Q: How can an antibody grip a surface where exposed leucine, proline and tryptophan lie among acidic and basic side chains? The target is a polymerase nucleotidyl transferase domain-containing protein.

Target sequence: MEFKKLLEELKKLNLPVEQYAIFGSGPMAIRSIRESSDLDIVVLDELWQKFVSKYSTKEGNESIIQVGNIEICKDILPWLDDTEEMIKRSDIIEGLPFLTLEDTINFKTKLGREKDKKDIELIKEYLEKN

Starting Fv: VH: QVQLQESGPGLVKPSETLSLTCTVSGFTDSSAVYHWVRQAPGKGLEWLGVITSQGEPFYNTPFTSRLTISVDTSKNQFSLKLSSVTAADTAVYYCARRGSGFKYHWGQGTLVTVSS VL: EIVLTQSPDFQSVTPKEKVTITCRASQSVFYSLHWYQQKPDQSPKLLIKHVSTLESGIPSRFSGSGSGTDFTLTINSLEAEDAATYYCQQTSAFPLTFGQGTKLEIK

Computed backbone of the complex, before any changes:
């Protein structure tokens, strides 16, 4: 699904911007660094409790809920340092909170896959030009 | 509130496996990450690894062949096994829990001596 | 692996003085630099997270600053109870690493 359509789905949820941020590839996609077909959000515990009261967690992973095409993740992940601080400093773009590119680099550095290393290079090039 | 207690043998023979358990209580958040850190006598802190409440571990590079970290959520416990120990593995071993909001709670530490 | 180098290794200080401890990272760690205090025979205690954010319950005489690769822990008006070893830690990349420590003693 096209990334812009994924953002429209997220907007329909009308989530409080201080309680979540878009992470993963979304921060790159909103800045046109590369395309993304995924939409992942990390949510604080208060918002997580609302989701878990309404939806089931993913089979084999109690930290993830799928709502339509959006993946909702708990605020405690070893790849994300301090989700509260990351959400507080997130960039509001088109009315939605996105993880900073600096926090995105840290996240992808910990993941360490080849595609994450390539993404880090793209982000660094973007930051140099802008 | 959140409390961690390390337990296990204080003396381990060279070439054997060091085994420790950390029991966690008093937390109210729904998930966390669990660390093992050690400190050789008179030395600094050394991060050994981390495990998620879902059982996914990440190890410090020198230990990837000898270290196993596991979690048992039904007992609120996580454990460390370090195989093929030598005198260089003598240290105080700390367990730690990182909860929501970057909140750390540490055990008091347990000295493990590797000696024949 | 990211190496953190603290300075000084040891400092003998007088109460009420200002104390400065530095931590230099071998590559940028962005916001992911934290400070711990460890008193003799105790576990480490988080003082400052994310460069400059004071942990709940930590006295305001402690502060952190810096960016990129160069970071500072400052104790304004040292108290006797601040005699301890101080460690910086980075959480930017696996493996997580600590600095070698700075021991403060009271004269």

A: It has to cover the greasy groups without stranding charges away from water. All structures and binding effects here are predictions; none of these antibodies has been made or assayed. Numbering is sequential along each chain, with H: and L: marking heavy and light chains; unprefixed residues are the target's. Each round builds on the reference, the best design so far.

Q: What does H:S30R + H:T52S + H:F58L + L:Y31L do?

A: The predicted effect is negative, and no reliable pose emerges. Originally, H:Ser30 hydrogen-bonds to Lys74, CDR-H2's H:Thr52 and H:Phe58 together cover Pro78 and Trp79, and L:Tyr31 rests against Arg89. Removing aromatic rings may cost packing.

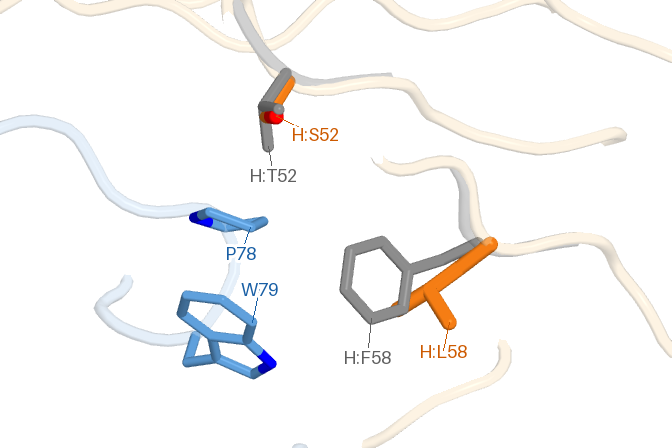
H:F58L and H:T52S overlaid on the earlier pose near Pro78 and Trp79, with old side chains gray, new ones orange and target residues blue. Here and below, any dashes link polar atoms that lie close in one sampled model; some don't hold up in repeat predictions, and the text doesn't count them.

Q: And H:S31P + H:V33I + L:V29E + L:S32L, in CDR-H1 and CDR-L1?

A: The prediction is strongly negative. In the reference, H:Val33 meets Pro78 and L:Ser32 hydrogen-bonds to Asp81 and Asn106. Leucine's side chain cannot make those bonds, though an uncertain pose leaves the cause open.

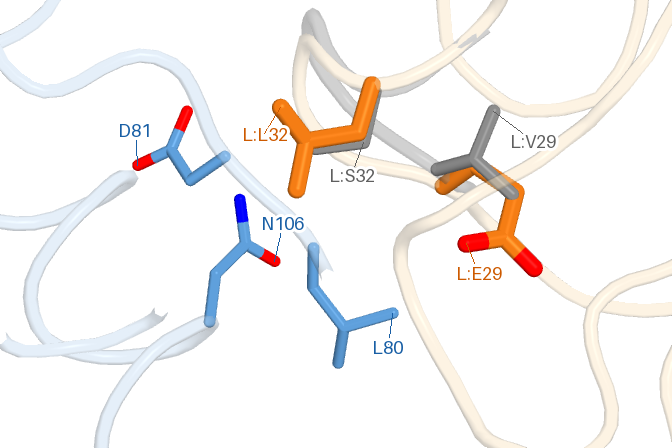
L:S32L and L:V29E beside Leu80, Asp81 and Asn106.

Q: What about H:S31N + L:Y31F?

A: The predicted effect is positive, making this the reference. Where serine only grazes the target, H:Asn31 reaches the Asp75 backbone with a hydrogen bond. L:Phe31 stays against Arg89, suggesting the hydroxyl is dispensable. Elsewhere, H:Asp29 pairs with Lys74, and H:Arg98 trades bonds to the target backbone for an Asp81 salt bridge.

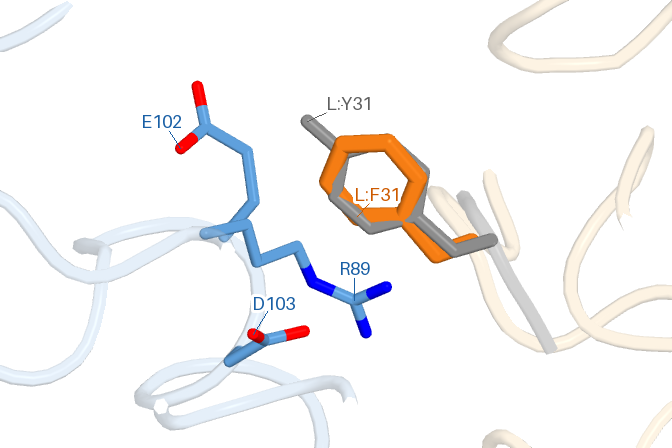
L:Y31F with Arg89, Glu102 and Asp103.

Q: How does H:G101D + L:F30H fare?

A: Its predicted effect is sharply negative. CDR-L1's L:Phe30 covers Glu102, Ile105 and Asn106, whereas histidine meets Arg89 in a shifted pose. In CDR-H3, H:Asp101 finds no stable partner, perhaps repelled by Asp82, which the glycine brushes.

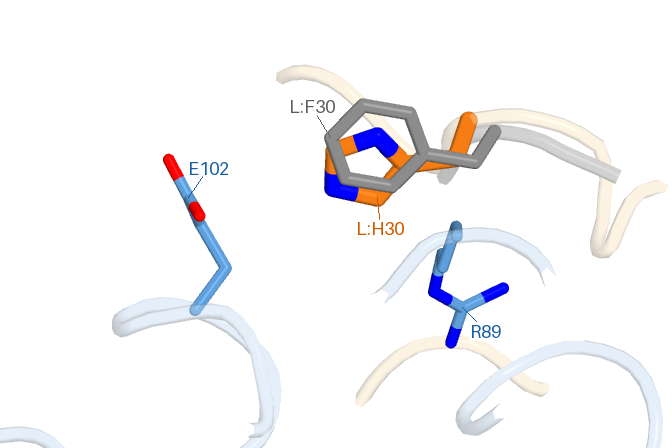
L:F30H near Arg89 and Glu102, with the old binder overlaid on the new pose.

Q: And H:G101H + L:F94V?

A: A large negative effect is predicted, with no dependable pose. CDR-L3's L:Phe94 lies against Pro78 and Lys110, and valine is probably too short to span them. Histidine may also crowd CDR-H3.

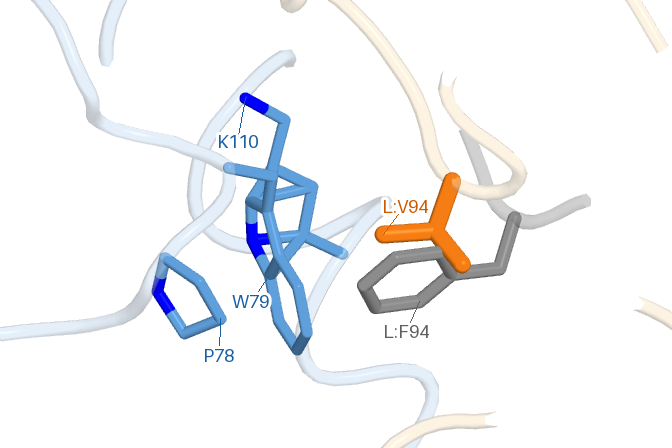
L:F94V with Pro78, Trp79 and Lys110.

Q: What comes of H:R98A + L:V29I + L:F30Y + L:F31M?

A: This round's prediction is negative. Alanine drops the Asp81 salt bridge, L:Ile29 lacks valine's backbone bond to Asn106, and methionine only skims Arg89. L:Tyr30 still covers Glu102 and Ile105. Any of the losses could contribute.

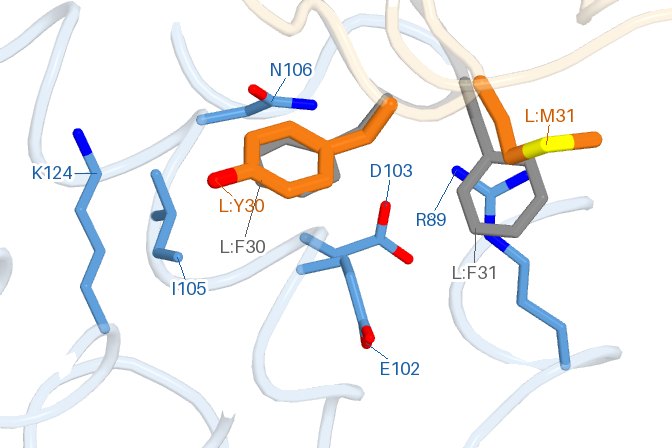
L:F30Y and L:F31M near Arg89, Glu102, Ile105 and Asn106.

Q: What about H:N31S + L:F31L?

A: The modelled effect is strongly negative. Serine gives up the Asp75 backbone bond, and leucine loses hold of Arg89. A flat ring plausibly suits arginine's planar end better than an aliphatic chain does.

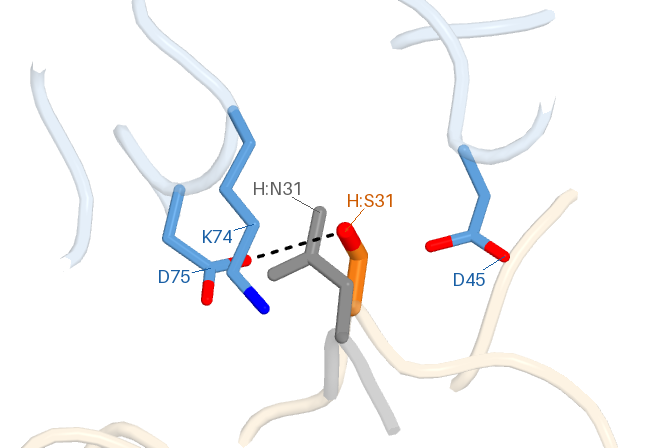
H:N31S near Asp45, Lys74 and Asp75, with the old binder overlaid on the new pose.

Q: And H:E56F + H:S100T?

A: That comes out negative in the prediction. CDR-H2's H:Glu56 brushes Trp79, but phenylalanine finds no lasting contact. In CDR-H3, threonine loses serine's hydrogen bond to Asp75, possibly because its extra methyl fits poorly.

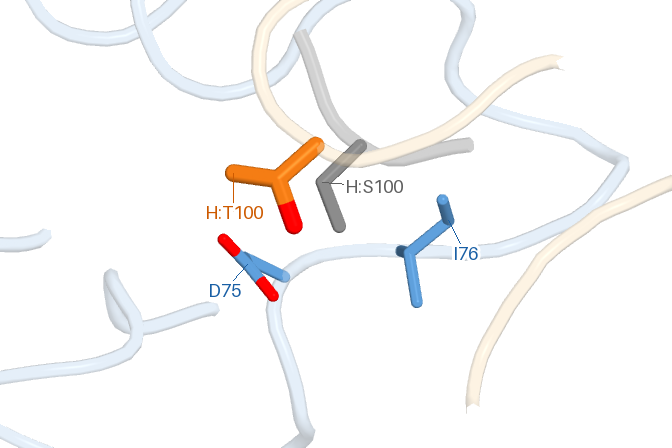
H:S100T beside Asp75 and Ile76.

Q: How about H:F58L + L:F30K?

A: The predicted effect is very negative, and the pose is unresolved. One ring is removed from Trp79 and another from Glu102, Ile105 and Asn106. Lysine could pair with Glu102, but apparently does not compensate.

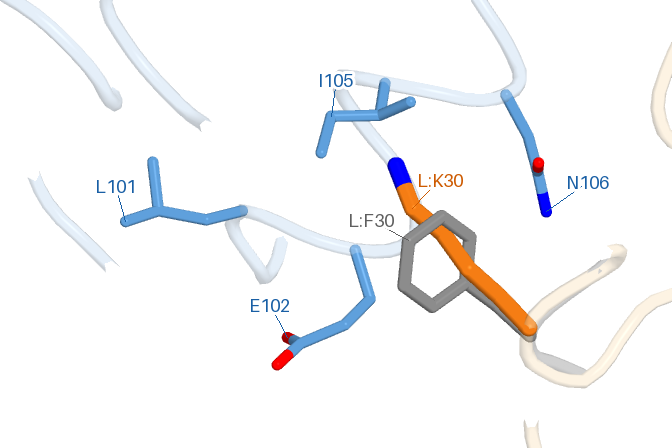
L:F30K overlaid on the earlier pose near Leu101, Glu102, Ile105 and Asn106.

Q: What does H:G99M + L:S92G do?

A: It has a positive predicted effect, and both mutations join the reference. H:Met99, like glycine, only grazes Leu77, while CDR-L3's L:Gly92 loses serine's hydrogen bond to Asn106. The H:Asp29 bridge to Lys74 also goes. These contacts do not explain the gain.

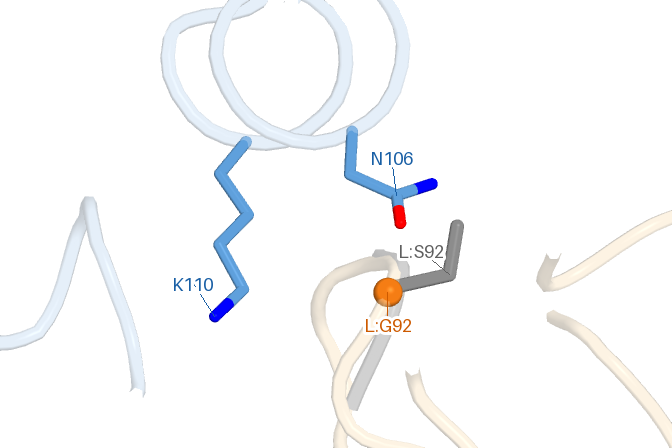
L:S92G with Asn106 and Lys110.

Q: And H:S100K + L:F94K?

A: Strongly negative, by prediction, with no trustworthy pose. Lysines replace the serine bonded to Asp75 and the ring against Pro78 and Lys110. Lost packing and repulsion from Lys110 are plausible causes.

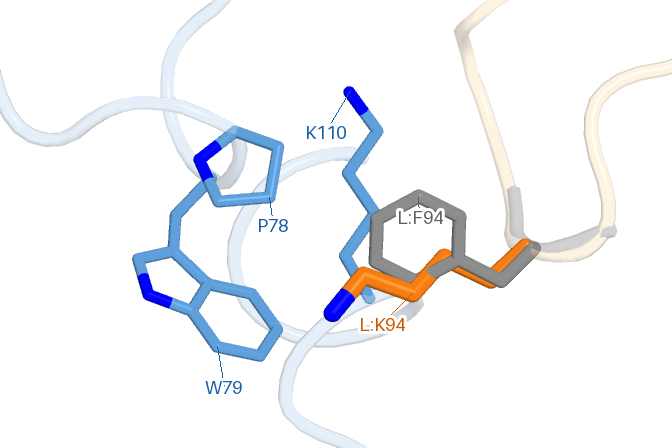
L:F94K overlaid on the earlier pose near Pro78, Trp79 and Lys110.

Q: What happens with H:A32M + L:F30S?

A: The computed effect is heavily negative, and the binder cannot be placed reliably. Serine likely leaves Glu102 and Ile105 uncovered, while methionine adds bulk in CDR-H1, where alanine just reaches Leu77.

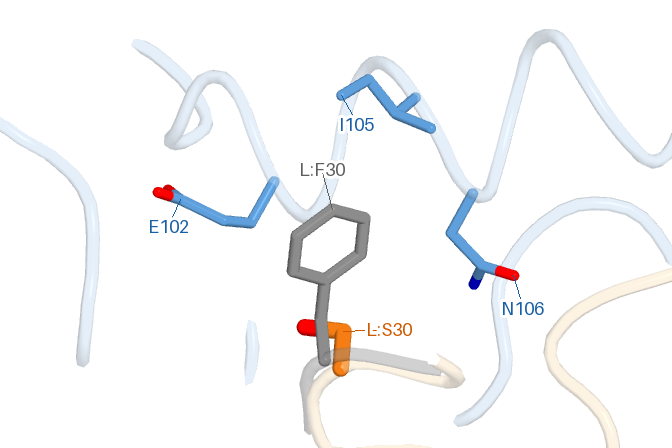
L:F30S with Glu102, Ile105 and Asn106.

Q: What about H:R98Q + H:S100G + L:S32G + L:T53I?

A: The prediction is positive, so this becomes the reference. The first three mutations surrender the Asp81 salt bridge and hydrogen bonds to Asp75 and Asn106. However, H:Phe102 gains a backbone-to-backbone bond with Asp81, and the L:Val29 backbone bonds to Asn106. In CDR-L2, isoleucine settles against Glu85, which threonine hardly reaches. Smaller side chains may let the loops seat better, though no mutation can be credited alone.

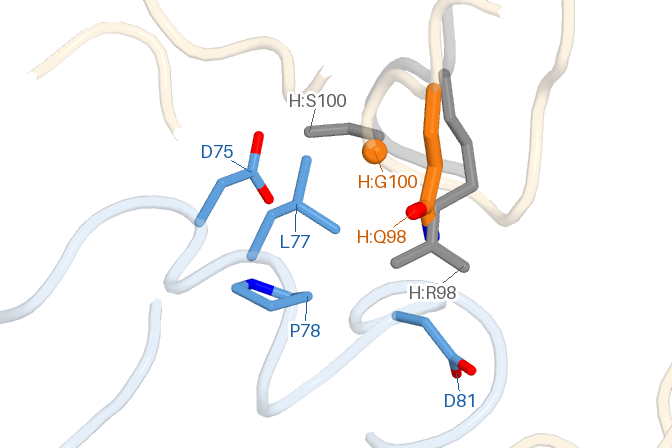
H:R98Q and H:S100G near Asp75, Leu77, Pro78 and Asp81.

Q: And H:F58G + L:F94D?

A: A strongly negative effect is predicted, without a credible pose. The rings covering Trp79 and Pro78 are both gone, and any attraction between aspartate and Lys110 seems insufficient to replace them.

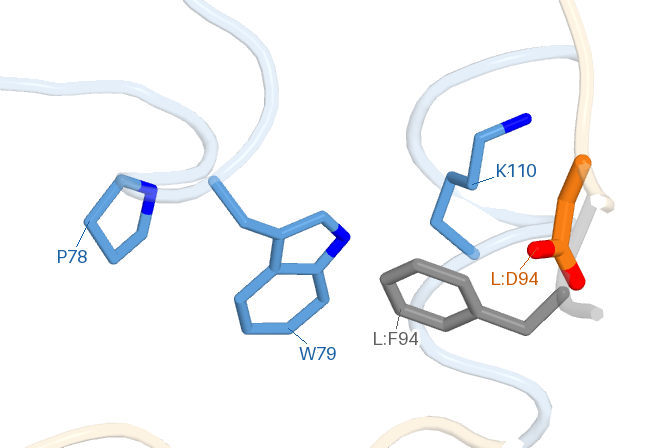
L:F94D with Pro78, Trp79 and Lys110.

Q: How does H:V33I + H:T52Y + H:G101R + L:F94Y fare?

A: Its predicted effect is large and negative. Every mutation adds bulk, at positions facing Leu77, Pro78, Asp81, Asp82 or Lys110. Crowding may outweigh arginine's attraction to the aspartates, but no clear pose supports that inference.

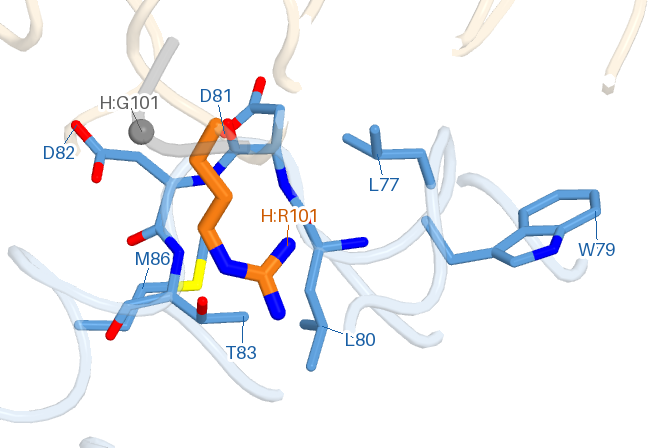
H:G101R overlaid on the earlier pose near Leu77, Trp79, Asp81 and Asp82.

Q: Which design is best overall?

A: The one carrying H:S31N + H:R98Q + H:G99M + H:S100G + L:Y31F + L:S32G + L:T53I + L:S92G. Against the start, the predicted effect is strongly positive, and its interface is modelled with confidence.

Final Fv: VH: QVQLQESGPGLVKPSETLSLTCTVSGFTDSNAVYHWVRQAPGKGLEWLGVITSQGEPFYNTPFTSRLTISVDTSKNQFSLKLSSVTAADTAVYYCARQMGGFKYHWGQGTLVTVSS VL: EIVLTQSPDFQSVTPKEKVTITCRASQSVFFGLHWYQQKPDQSPKLLIKHVSILESGIPSRFSGSGSGTDFTLTINSLEAEDAATYYCQQTGAFPLTFGQGTKLEIK

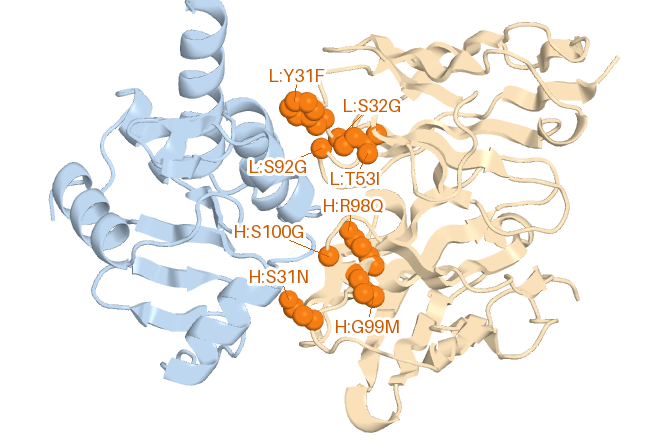
The final complex, with the target pale blue, the binder pale orange and side chains differing from the start as orange spheres.

Q: So what does this target want from a binder?

A: The predictions favor phenylalanine rings: H:Phe58 on Trp79, L:Phe94 on Pro78 and Lys110, L:Phe30 on Glu102 and Ile105, L:Phe31 on Arg89, and H:Phe102 on Asp81 and Asp82. H:Val33 and L:Ile53 add aliphatic contact with Leu77 and Glu85.

Around these, the favored design keeps polar partners: H:Asn31 for the Asp75 backbone, L:Thr91 for Asp81 and Lys110, L:Lys49 and L:His50 for Asp82, and the L:Val29 backbone for Asn106. Some other polar contacts appear expendable, since glycine is accommodated at H:100, L:32 and L:92.

The predictions disfavor swapping the rings for small, aliphatic or charged residues, and enlarging H:100, H:101 or L:32. Because the mutations come in groups, these preferences are inferences from combinations.